# Design review: a nanobody against an acyl dehydratase

The starting design was a 122-residue nanobody that sat across a loop and neighbouring strands of an acyl dehydratase from Alphaproteobacteria, with its CDR3 reaching a helix. All structures and binding outcomes described here were computed, not measured.

Target sequence: MITFDDFRPGHIFGTAPVTLDDALFGKWTALFPDDAACAPDMPEGMIAVLVMNAYMELIAPRPPGNVHAGQTFALERLPKLGETVNTTITCTGKELRKGRRWLTLETRSHDDADNFLFSGEMRLIWAA

Starting nanobody: QVQLQESGGGLVQPGGSLRLSCAASGYTSGLLSDNWVRQAPGEGREWVSGILLYDGRTYYADSVKGRFTIARDNVKNTLYLLMDSLKSDDTAVYYCARQVLPKGSRYPTDYWGQGTQVTVSS

A model of the two together, with the target as the first chain:
Amino acid sequence: MITFDDFRPGHIFGTAPVTLDDALFGKWTALFPDDAACAPDMPEGMIAVLVMNAYMELIAPRPPGNVHAGQTFALERLPKLGETVNTTITCTGKELRKGRRWLTLETRSHDDADNFLFSGEMRLIWAA
Amino acid sequence: QVQLQESGGGLVQPGGSLRLSCAASGYTSGLLSDNWVRQAPGEGREWVSGILLYDGRTYYADSVKGRFTIARDNVKNTLYLLMDSLKSDDTAVYYCARQVLPKGSRYPTDYWGQGTQVTVSS
């Protein structure tokens, strides 16, 4: 169980790969049919899918009751469908503020040639 | 394979200053961060400070903010910790630790030095 005390600013949790295969794209377009026209480019909205996949895989196990209080993204380039995106998570901030356990996690996503694609910032309130 | 060797520890009076060094040798693929961690007698390890390789951002434990400065010389492959305004609570063995994500691995591996003793005593 990952607790607030286990987080350290600067700590890197690892990297999580996701391949943008037909099954994943199909799940997305079932919800957002207009994004089928984005092929062969990954739809921009799928950035959130890749970031949340990395969070769920690398920041585990989690206590119940965490709050995802904020999310931002910075995009340089979208990958193509069929490519693998590697997302690395770093804890970049930790603050106990008025009884709440605030965390900032940075995600950075690269292709297999190590070219930067996009980054994100997750602001969380940690339950334990 | 990497080897880390700390130096610069010693005995100092409260309010004094020290500079720790950590020389790294050997090839390091997948270097993510360099860190200082300390262990006081009878206690667990406490992370002190870290620096990210790719953009040089630095981080500090609350107990040392404003007093300690981490720096890395990429040419010399050497990590530093400048410690000012030292207190008795800073007495510990100080370790450098290198976080590495080897090719093909999903989770990082930590490499540690042998440590250097810092003693703050009047």
């Amino acid at each position: 169980m990952i607790t607030f005390d286990d987080f350290r600013p600067g700590h890197i949790f690892g990297t999580a790969p996701v391949t943008l295969d037909d099954a994943l794209f199909g799940k997305w377009t079932a919800l957002f049919p207009d994004d089928a026209a984005c092929a062969p480019d990954m739809p921009e909205g799928m950035i959130a899918v890749l970031v949340m996949n990395a969070y769920m895989e690398l920041i585990a196990p989690r206590p119940p009751g965490n709050v995802h209080a904020g999310q931002t993204f910075a995009l340089e380039r979208l990958p193509k469908l069929g490519e693998t995106v590697n997302t690395t998570i770093t804890c970049t901030g930790k603050e106990l503020r008025k009884g709440r356990r605030w965390l900032t996690l940075e995600t950075r996503s690269h292709d297999d040639a190590d070219n930067f694609l996009f980054s994100g910032e997750m602001r969380l309130i940690w339950a334990a | 394979q990497v080897q880390l060797q700390e130096s610069g520890g010693g005995l100092v009076q409260p309010g004094g200053s020290l500079r720790l060094s950590c020389a790294a040798s050997g090839y390091t693929s997948g270097l993510l961060s360099d860190n200082w961690v300390r262990q006081a007698p009878g206690e667990g390890r406490e992370w002190v400070s870290g620096i990210l390789l790719y953009d040089g951002r630095t981080y500090y434990a609350d107990s040392v903010k404003g007093r300690f400065t981490i720096a890395r010389d990429n040419v010399k492959n050497t990590l530093y910790l400048l410690m000012d305004s030292l207190k008795s609570d800073d007495t510990a063995v100080y370790y450098c630790a290198r976080q590495v994500l080897p090719k093909g691995s999903r989770y990082p591996t930590d490499y540690w030095g042998q440590g250097t003793q810092v003693t703050v005593s009047s």

Residues are numbered sequentially along each chain, not by an antibody scheme. The site centred on the target's loop from Arg8 to Ile12, which met the nanobody's Leu32, Trp47, Leu52, Tyr59 and Gln99. In CDR2, Tyr54 and Arg57 made polar contacts with target Glu106. CDR3 followed the target's strand from Phe13 to Thr15 and touched its helix at Glu57 and Leu58.

Each mutant was made from, and compared with, the best design at that point, called the parent sequence. All changes were in the nanobody.

## 1. Threonine in place of Leu52

Leu52, in CDR2, rested against target Ile12 and Thr90. With threonine there, predicted affinity was lower, and leucine stayed. The mutant could not be placed reliably on the target, but a shorter, more polar side chain would plausibly cover Ile12 less well.

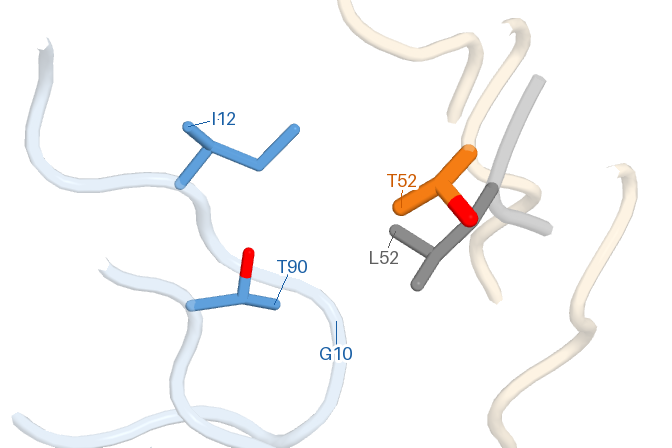
Threonine (orange) in place of Leu52 (gray), with target Gly10, Ile12 and Thr90 in blue. Only one of the repeated predictions is pictured each time, with dashes for its possible hydrogen bonds; only those that persist from model to model count as bonds in the text.

## 2. Valine in place of Ser105, lysine in place of Arg106

In CDR3, Ser105 only grazed target Thr15, while Arg106 made a backbone-to-backbone hydrogen bond with Thr15 and a salt bridge with target Glu57. The double mutant ranked higher and became the parent sequence.

Lys106 kept both interactions and also lay against target Glu57 and Leu58, while Val105 remained marginal. Either a closer fit of lysine to the helix or a loop stiffened by valine could have been responsible.

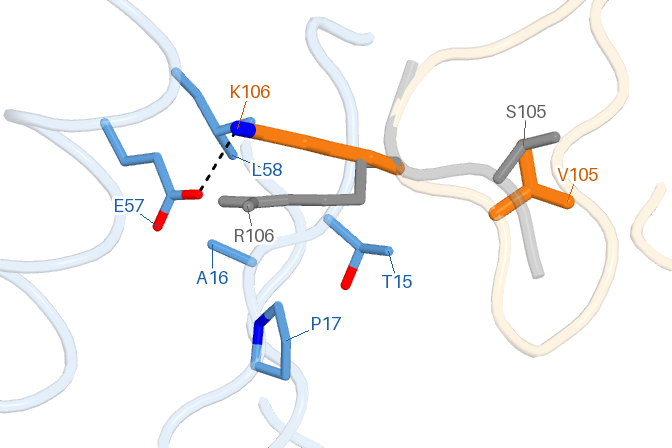
Valine in place of Ser105 and lysine in place of Arg106, near target Thr15, Glu57 and Leu58.

## 3. Leucine in place of Tyr59, valine in place of Tyr107

Tyr59, in CDR2, covered target Pro9, Gly10 and Thr92, and Tyr107, in CDR3, leaned on target Leu58. This mutant scored far below the parent sequence and was dropped. No dependable bound structure emerged. The loss of broad aromatic surfaces was a likely cause, though the cost could not be divided between the positions.

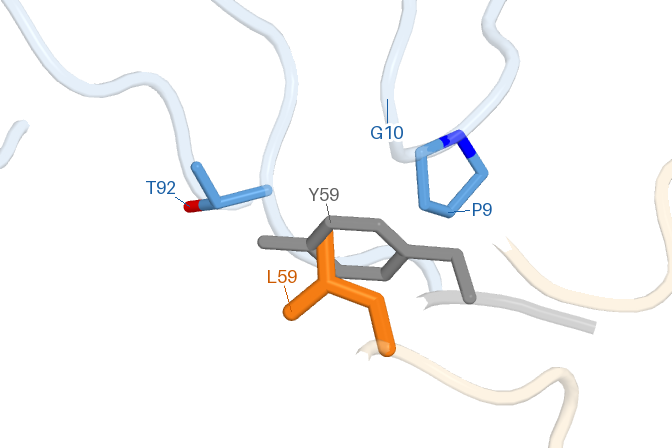
Leucine in place of Tyr59, beside target Pro9, Gly10 and Thr92.

## 4. Arginine in place of Lys106

Lys106 bonded to the backbone of target Thr15 and met the helix at Glu57 and Leu58. Restoring arginine left predicted affinity about the same, so lysine was retained.

Arginine kept the backbone bond and salt bridge without the extra packing, suggesting that either positive residue served. That pointed to Val105 as the source of the gain in mutant 2, although its slight contact did not explain why.

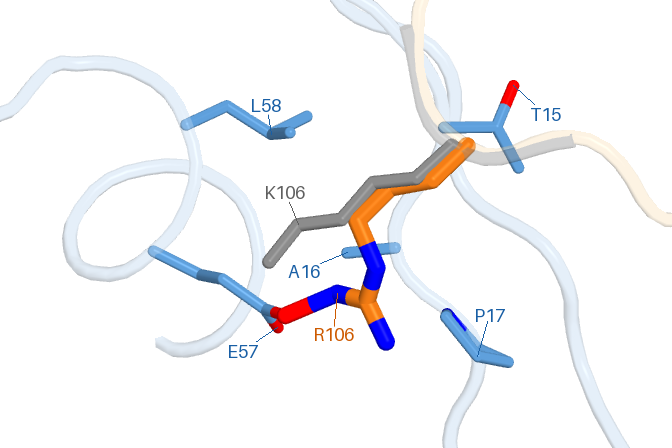
Arginine in place of Lys106, with target Thr15, Glu57 and Leu58.

## 5. Arginine in place of Tyr107

Tyr107 lay against target Leu58. Arginine here was expected to help, and it was carried forward. It preserved that contact and added hydrogen bonds to the backbone of target Phe13 and Leu58. Its long side chain, tipped with hydrogen-bond donors, probably reached carbonyl oxygens that tyrosine had left unused.

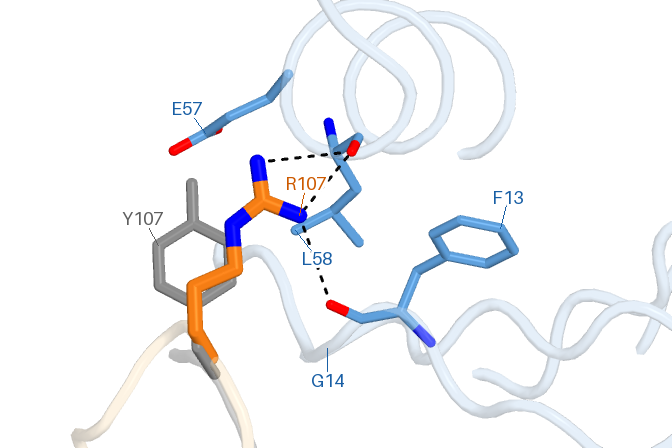
Arginine in place of Tyr107, among target Phe13, Gly14, Glu57 and Leu58.

## 6. Histidine in place of Pro108

Pro108, in CDR3, sat against target Phe13. The histidine mutant ranked far lower, and proline was kept. With no trustworthy model of the complex, the reason was uncertain: proline's rigid ring may have shaped CDR3, or histidine may have been too bulky.

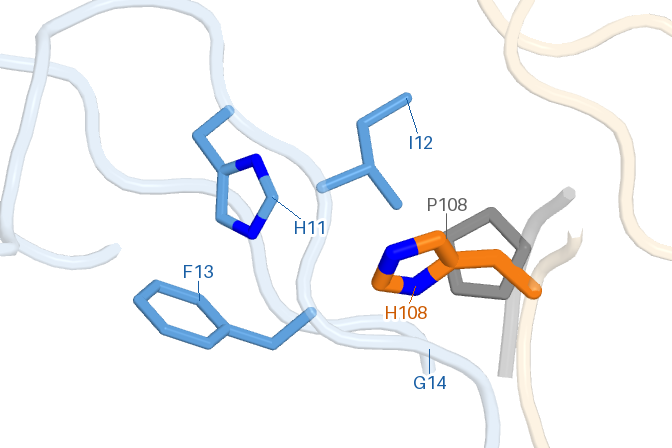
Histidine in place of Pro108, next to target His11, Ile12 and Phe13.

## 7. Threonine in place of Ser29, tyrosine in place of Arg107

Ser29, in CDR1, had no lasting contact with the target, whereas Arg107 bonded to the backbone of target Phe13 and Leu58. The mutant scored about level with the parent sequence, and neither change was adopted.

Thr29 made no steady contact either, and Tyr107 only brushed target Phe13, Gly14, Glu57 and Leu58. Arginine's hydrogen bonds thus seemed dispensable, unless threonine had offset their loss.

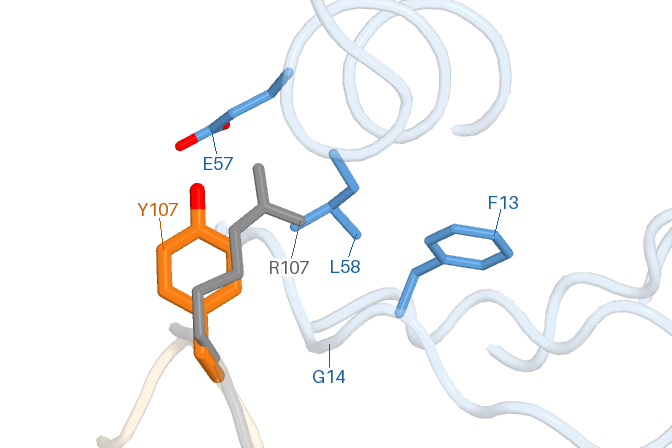
Tyrosine in place of Arg107, near target Phe13, Gly14, Glu57 and Leu58.

## 8. Phenylalanine in place of Arg107

Arg107 combined its hydrogen bonds with packing against target Leu58. Predicted affinity was essentially unchanged with phenylalanine, and arginine remained. The ring kept only the Leu58 contact, while framework Trp47 gained one with target Pro9. Covering Leu58 may have mattered more than bonding to the nearby backbone.

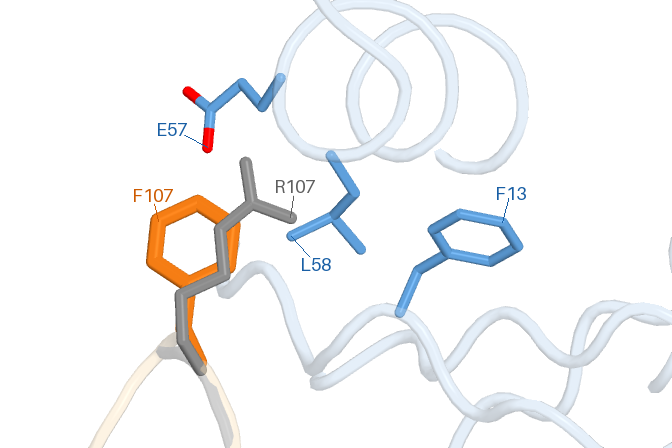
Phenylalanine in place of Arg107, beside target Phe13, Glu57 and Leu58.

## 9. Tyrosine in place of Ser33

Ser33, in CDR1, scarcely reached target Ile12. The tyrosine mutant was expected to be a stronger binder and became the parent sequence.

Tyr33 stretched along target Gly10, His11 and Ile12 and hydrogen-bonded to the backbone of Pro9. Elsewhere, nanobody Leu31 met target Thr88, Trp47 met target Pro9, and Gln99 bonded to target His11, although Leu32 left target Ile12. The larger side chain probably filled space beside the loop that serine had left open.

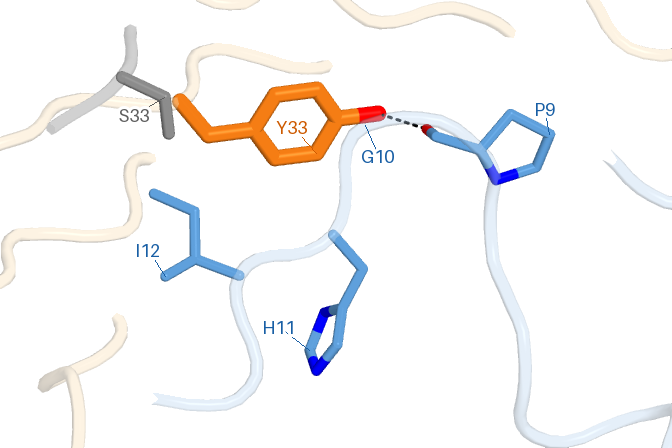
Tyrosine in place of Ser33, along target Pro9, Gly10, His11 and Ile12.

## 10. Glutamate in place of Tyr59

Tyr59 spanned target Pro9, Gly10 and Thr92. Predicted affinity was far lower with glutamate, which was rejected. The bound arrangement was too uncertain to give contacts. Proline and glycine offer a good surface for a flat ring, and a carboxylate there would probably shed water without finding a compensating partner.

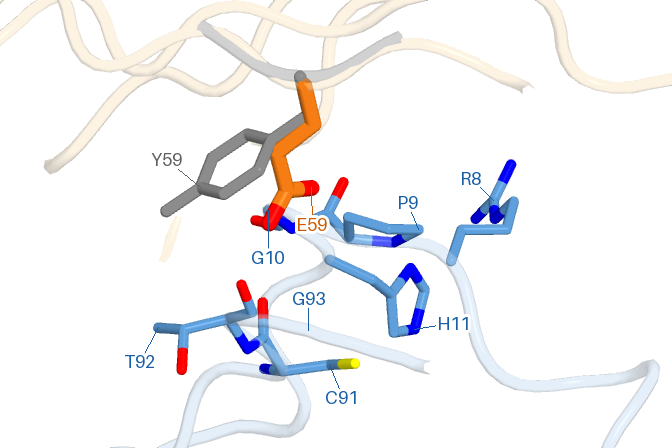
Glutamate in place of Tyr59, laid onto the parent's pose near target Pro9, Gly10 and Thr92.

## 11. Threonine in place of Tyr33

Tyr33 lined the target loop from Pro9 to Ile12. Threonine ranked about equally, so tyrosine stayed.

Thr33 bonded to the backbone of target Gly10 and touched Gly10 and Ile12. Nanobody Leu31 shifted from target Thr88 to Ile12, which nanobody Leu52 no longer contacted. A small side chain apparently sufficed if it could both pack and hydrogen-bond.

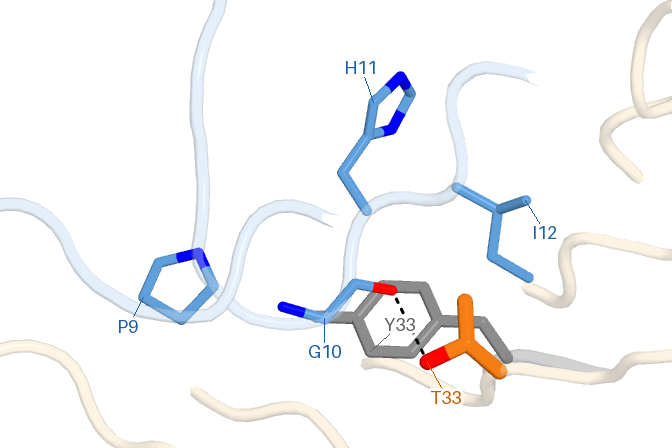
Threonine in place of Tyr33, with target Pro9, Gly10, His11 and Ile12.

## 12. Phenylalanine in place of Leu31, glycine in place of Lys106

Leu31, in CDR1, touched target Thr88, and Lys106 engaged target Thr15, Glu57 and Leu58. Together the changes were expected to hurt, and neither was kept.

Phe31 still met Thr88. Gly106 retained the backbone bond to Thr15 but lost the salt bridge and helix packing. Nanobody Leu52 also parted from target Ile12, and Lys103 lost a hydrogen bond to the backbone of target Asp112. Glycine's missing charge and added flexibility were the likelier cause, but were not tested alone.

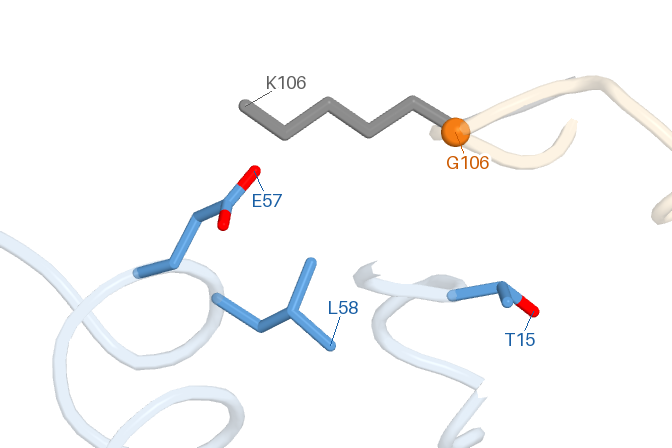
Glycine in place of Lys106, near target Thr15, Glu57 and Leu58.

## 13. Phenylalanine in place of Tyr33, aspartate in place of Tyr59

Tyr33 bonded to the backbone of target Pro9 and lined the loop, while Tyr59 covered target Pro9, Gly10 and Thr92. The mutant was expected to be a far weaker binder and was set aside.

It had no reliable placement. Aspartate at 59 echoed the glutamate of mutant 10, but losing the hydroxyl at 33 may also have contributed.

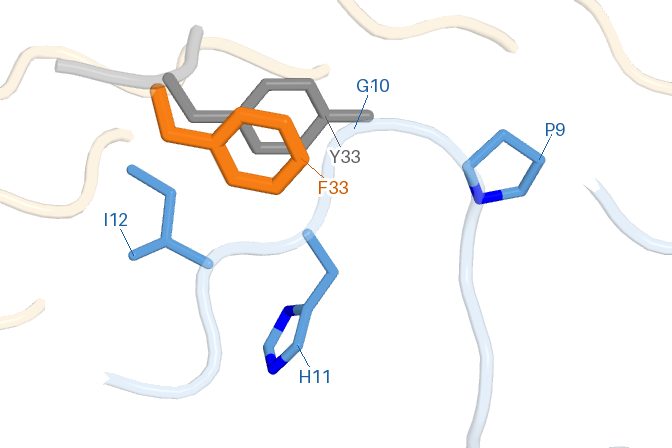
Phenylalanine in place of Tyr33, laid onto the parent's pose beside target Pro9, Gly10, His11 and Ile12.

## 14. Tyrosine in place of Arg107

In this parent sequence, Arg107 rested on target Leu58 and bonded to the backbone of target Phe13, Glu57 and Leu58. Tyrosine scored above it and was carried forward.

Tyr107 simply packed against Leu58, so the contacts did not explain the gain. The order was the reverse of that in mutant 5. Tyr33 had arrived in between, suggesting that the preference at 107 depended on the rest of the interface.

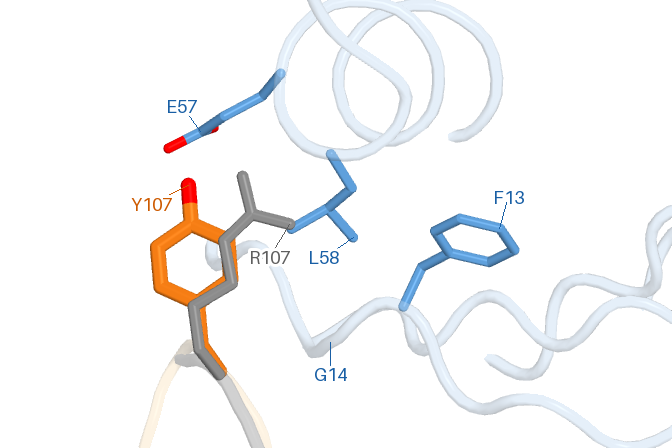
Tyrosine in place of Arg107, with target Phe13, Gly14, Glu57 and Leu58.

## 15. Threonine in place of Tyr59, tyrosine in place of Gln99

Tyr59 lay over target Pro9, Gly10 and Thr92. Gln99, in CDR3, fitted against target His11 and Ile12, hydrogen-bonding to the former and to the backbone of the latter. This mutant ranked far lower and was discarded.

Its contacts could not be assigned with confidence. Removing the ring at 59, crowding the polar site at 99, or both could have accounted for the drop.

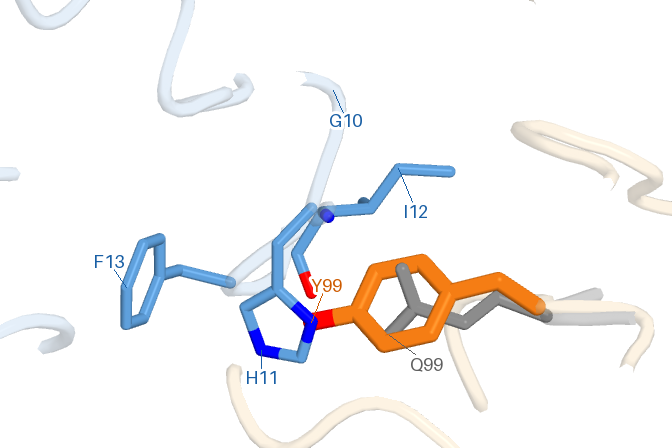
Tyrosine in place of Gln99, laid onto the parent's pose near target His11 and Ile12.

## 16. Leucine in place of Tyr33

Tyr33 contacted target Gly10, His11 and Ile12 and bonded to the backbone of Pro9. Leucine gave lower predicted affinity, so tyrosine was retained.

Leu33 still touched Gly10 and Ile12 but lacked the His11 contact and the hydrogen bond, and nanobody Leu52 lost target Gly10. Since threonine had matched tyrosine without touching His11, the missing hydrogen bond was the likelier cause.

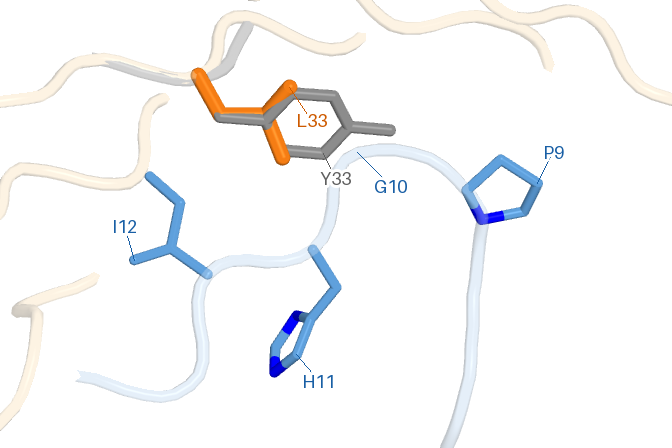
Leucine in place of Tyr33, beside target Pro9, Gly10, His11 and Ile12.

## The final design

Mutant 14 was the best design overall: QVQLQESGGGLVQPGGSLRLSCAASGYTSGLLYDNWVRQAPGEGREWVSGILLYDGRTYYADSVKGRFTIARDNVKNTLYLLMDSLKSDDTAVYYCARQVLPKGVKYPTDYWGQGTQVTVSS

It carried tyrosine in place of Ser33, valine in place of Ser105 and lysine in place of Arg106, with position 107 back at its original tyrosine. It ranked far higher than the starting design, and its interface was predicted with confidence.

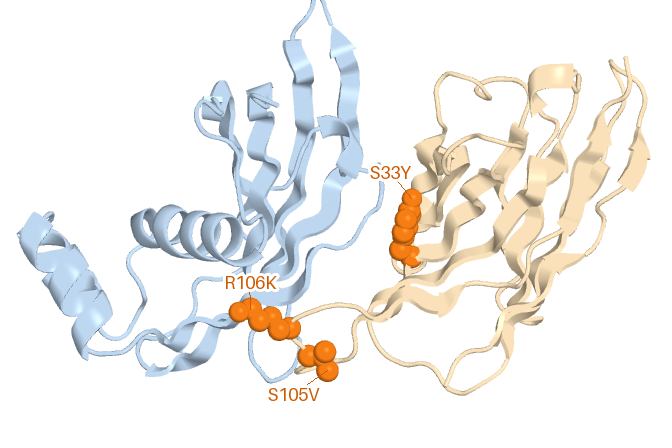
The final complex, with the target pale blue, the nanobody pale orange and side chains that differ from the start as orange spheres.

## What this target wants from a binder

The predictions favored close coverage of the target loop from Arg8 to Ile12. That meant nanobody Tyr59 over target Pro9 and Gly10, leucine rather than threonine at 52, and tyrosine or threonine at 33 to pack and bond to the loop's backbone. Gln99 added hydrogen bonds there, though it was never changed alone.

In CDR3, they favored valine at 105, proline at 108, and lysine or arginine at 106 facing target Glu57. Position 107 accepted tyrosine, phenylalanine or arginine against target Leu58, with the order depending on context. The final model also paired nanobody Trp47 with target Arg8 and Pro9, Tyr54 and Arg57 with target Glu106, and Lys103 with target Asp114, but none of these was varied.

The clearest thing to avoid was replacing Tyr59: every mutant that did so had far lower predicted affinity, although only glutamate was tried alone. The predictions also disfavored histidine at 108, leucine at 33 and, less certainly, glycine at 106.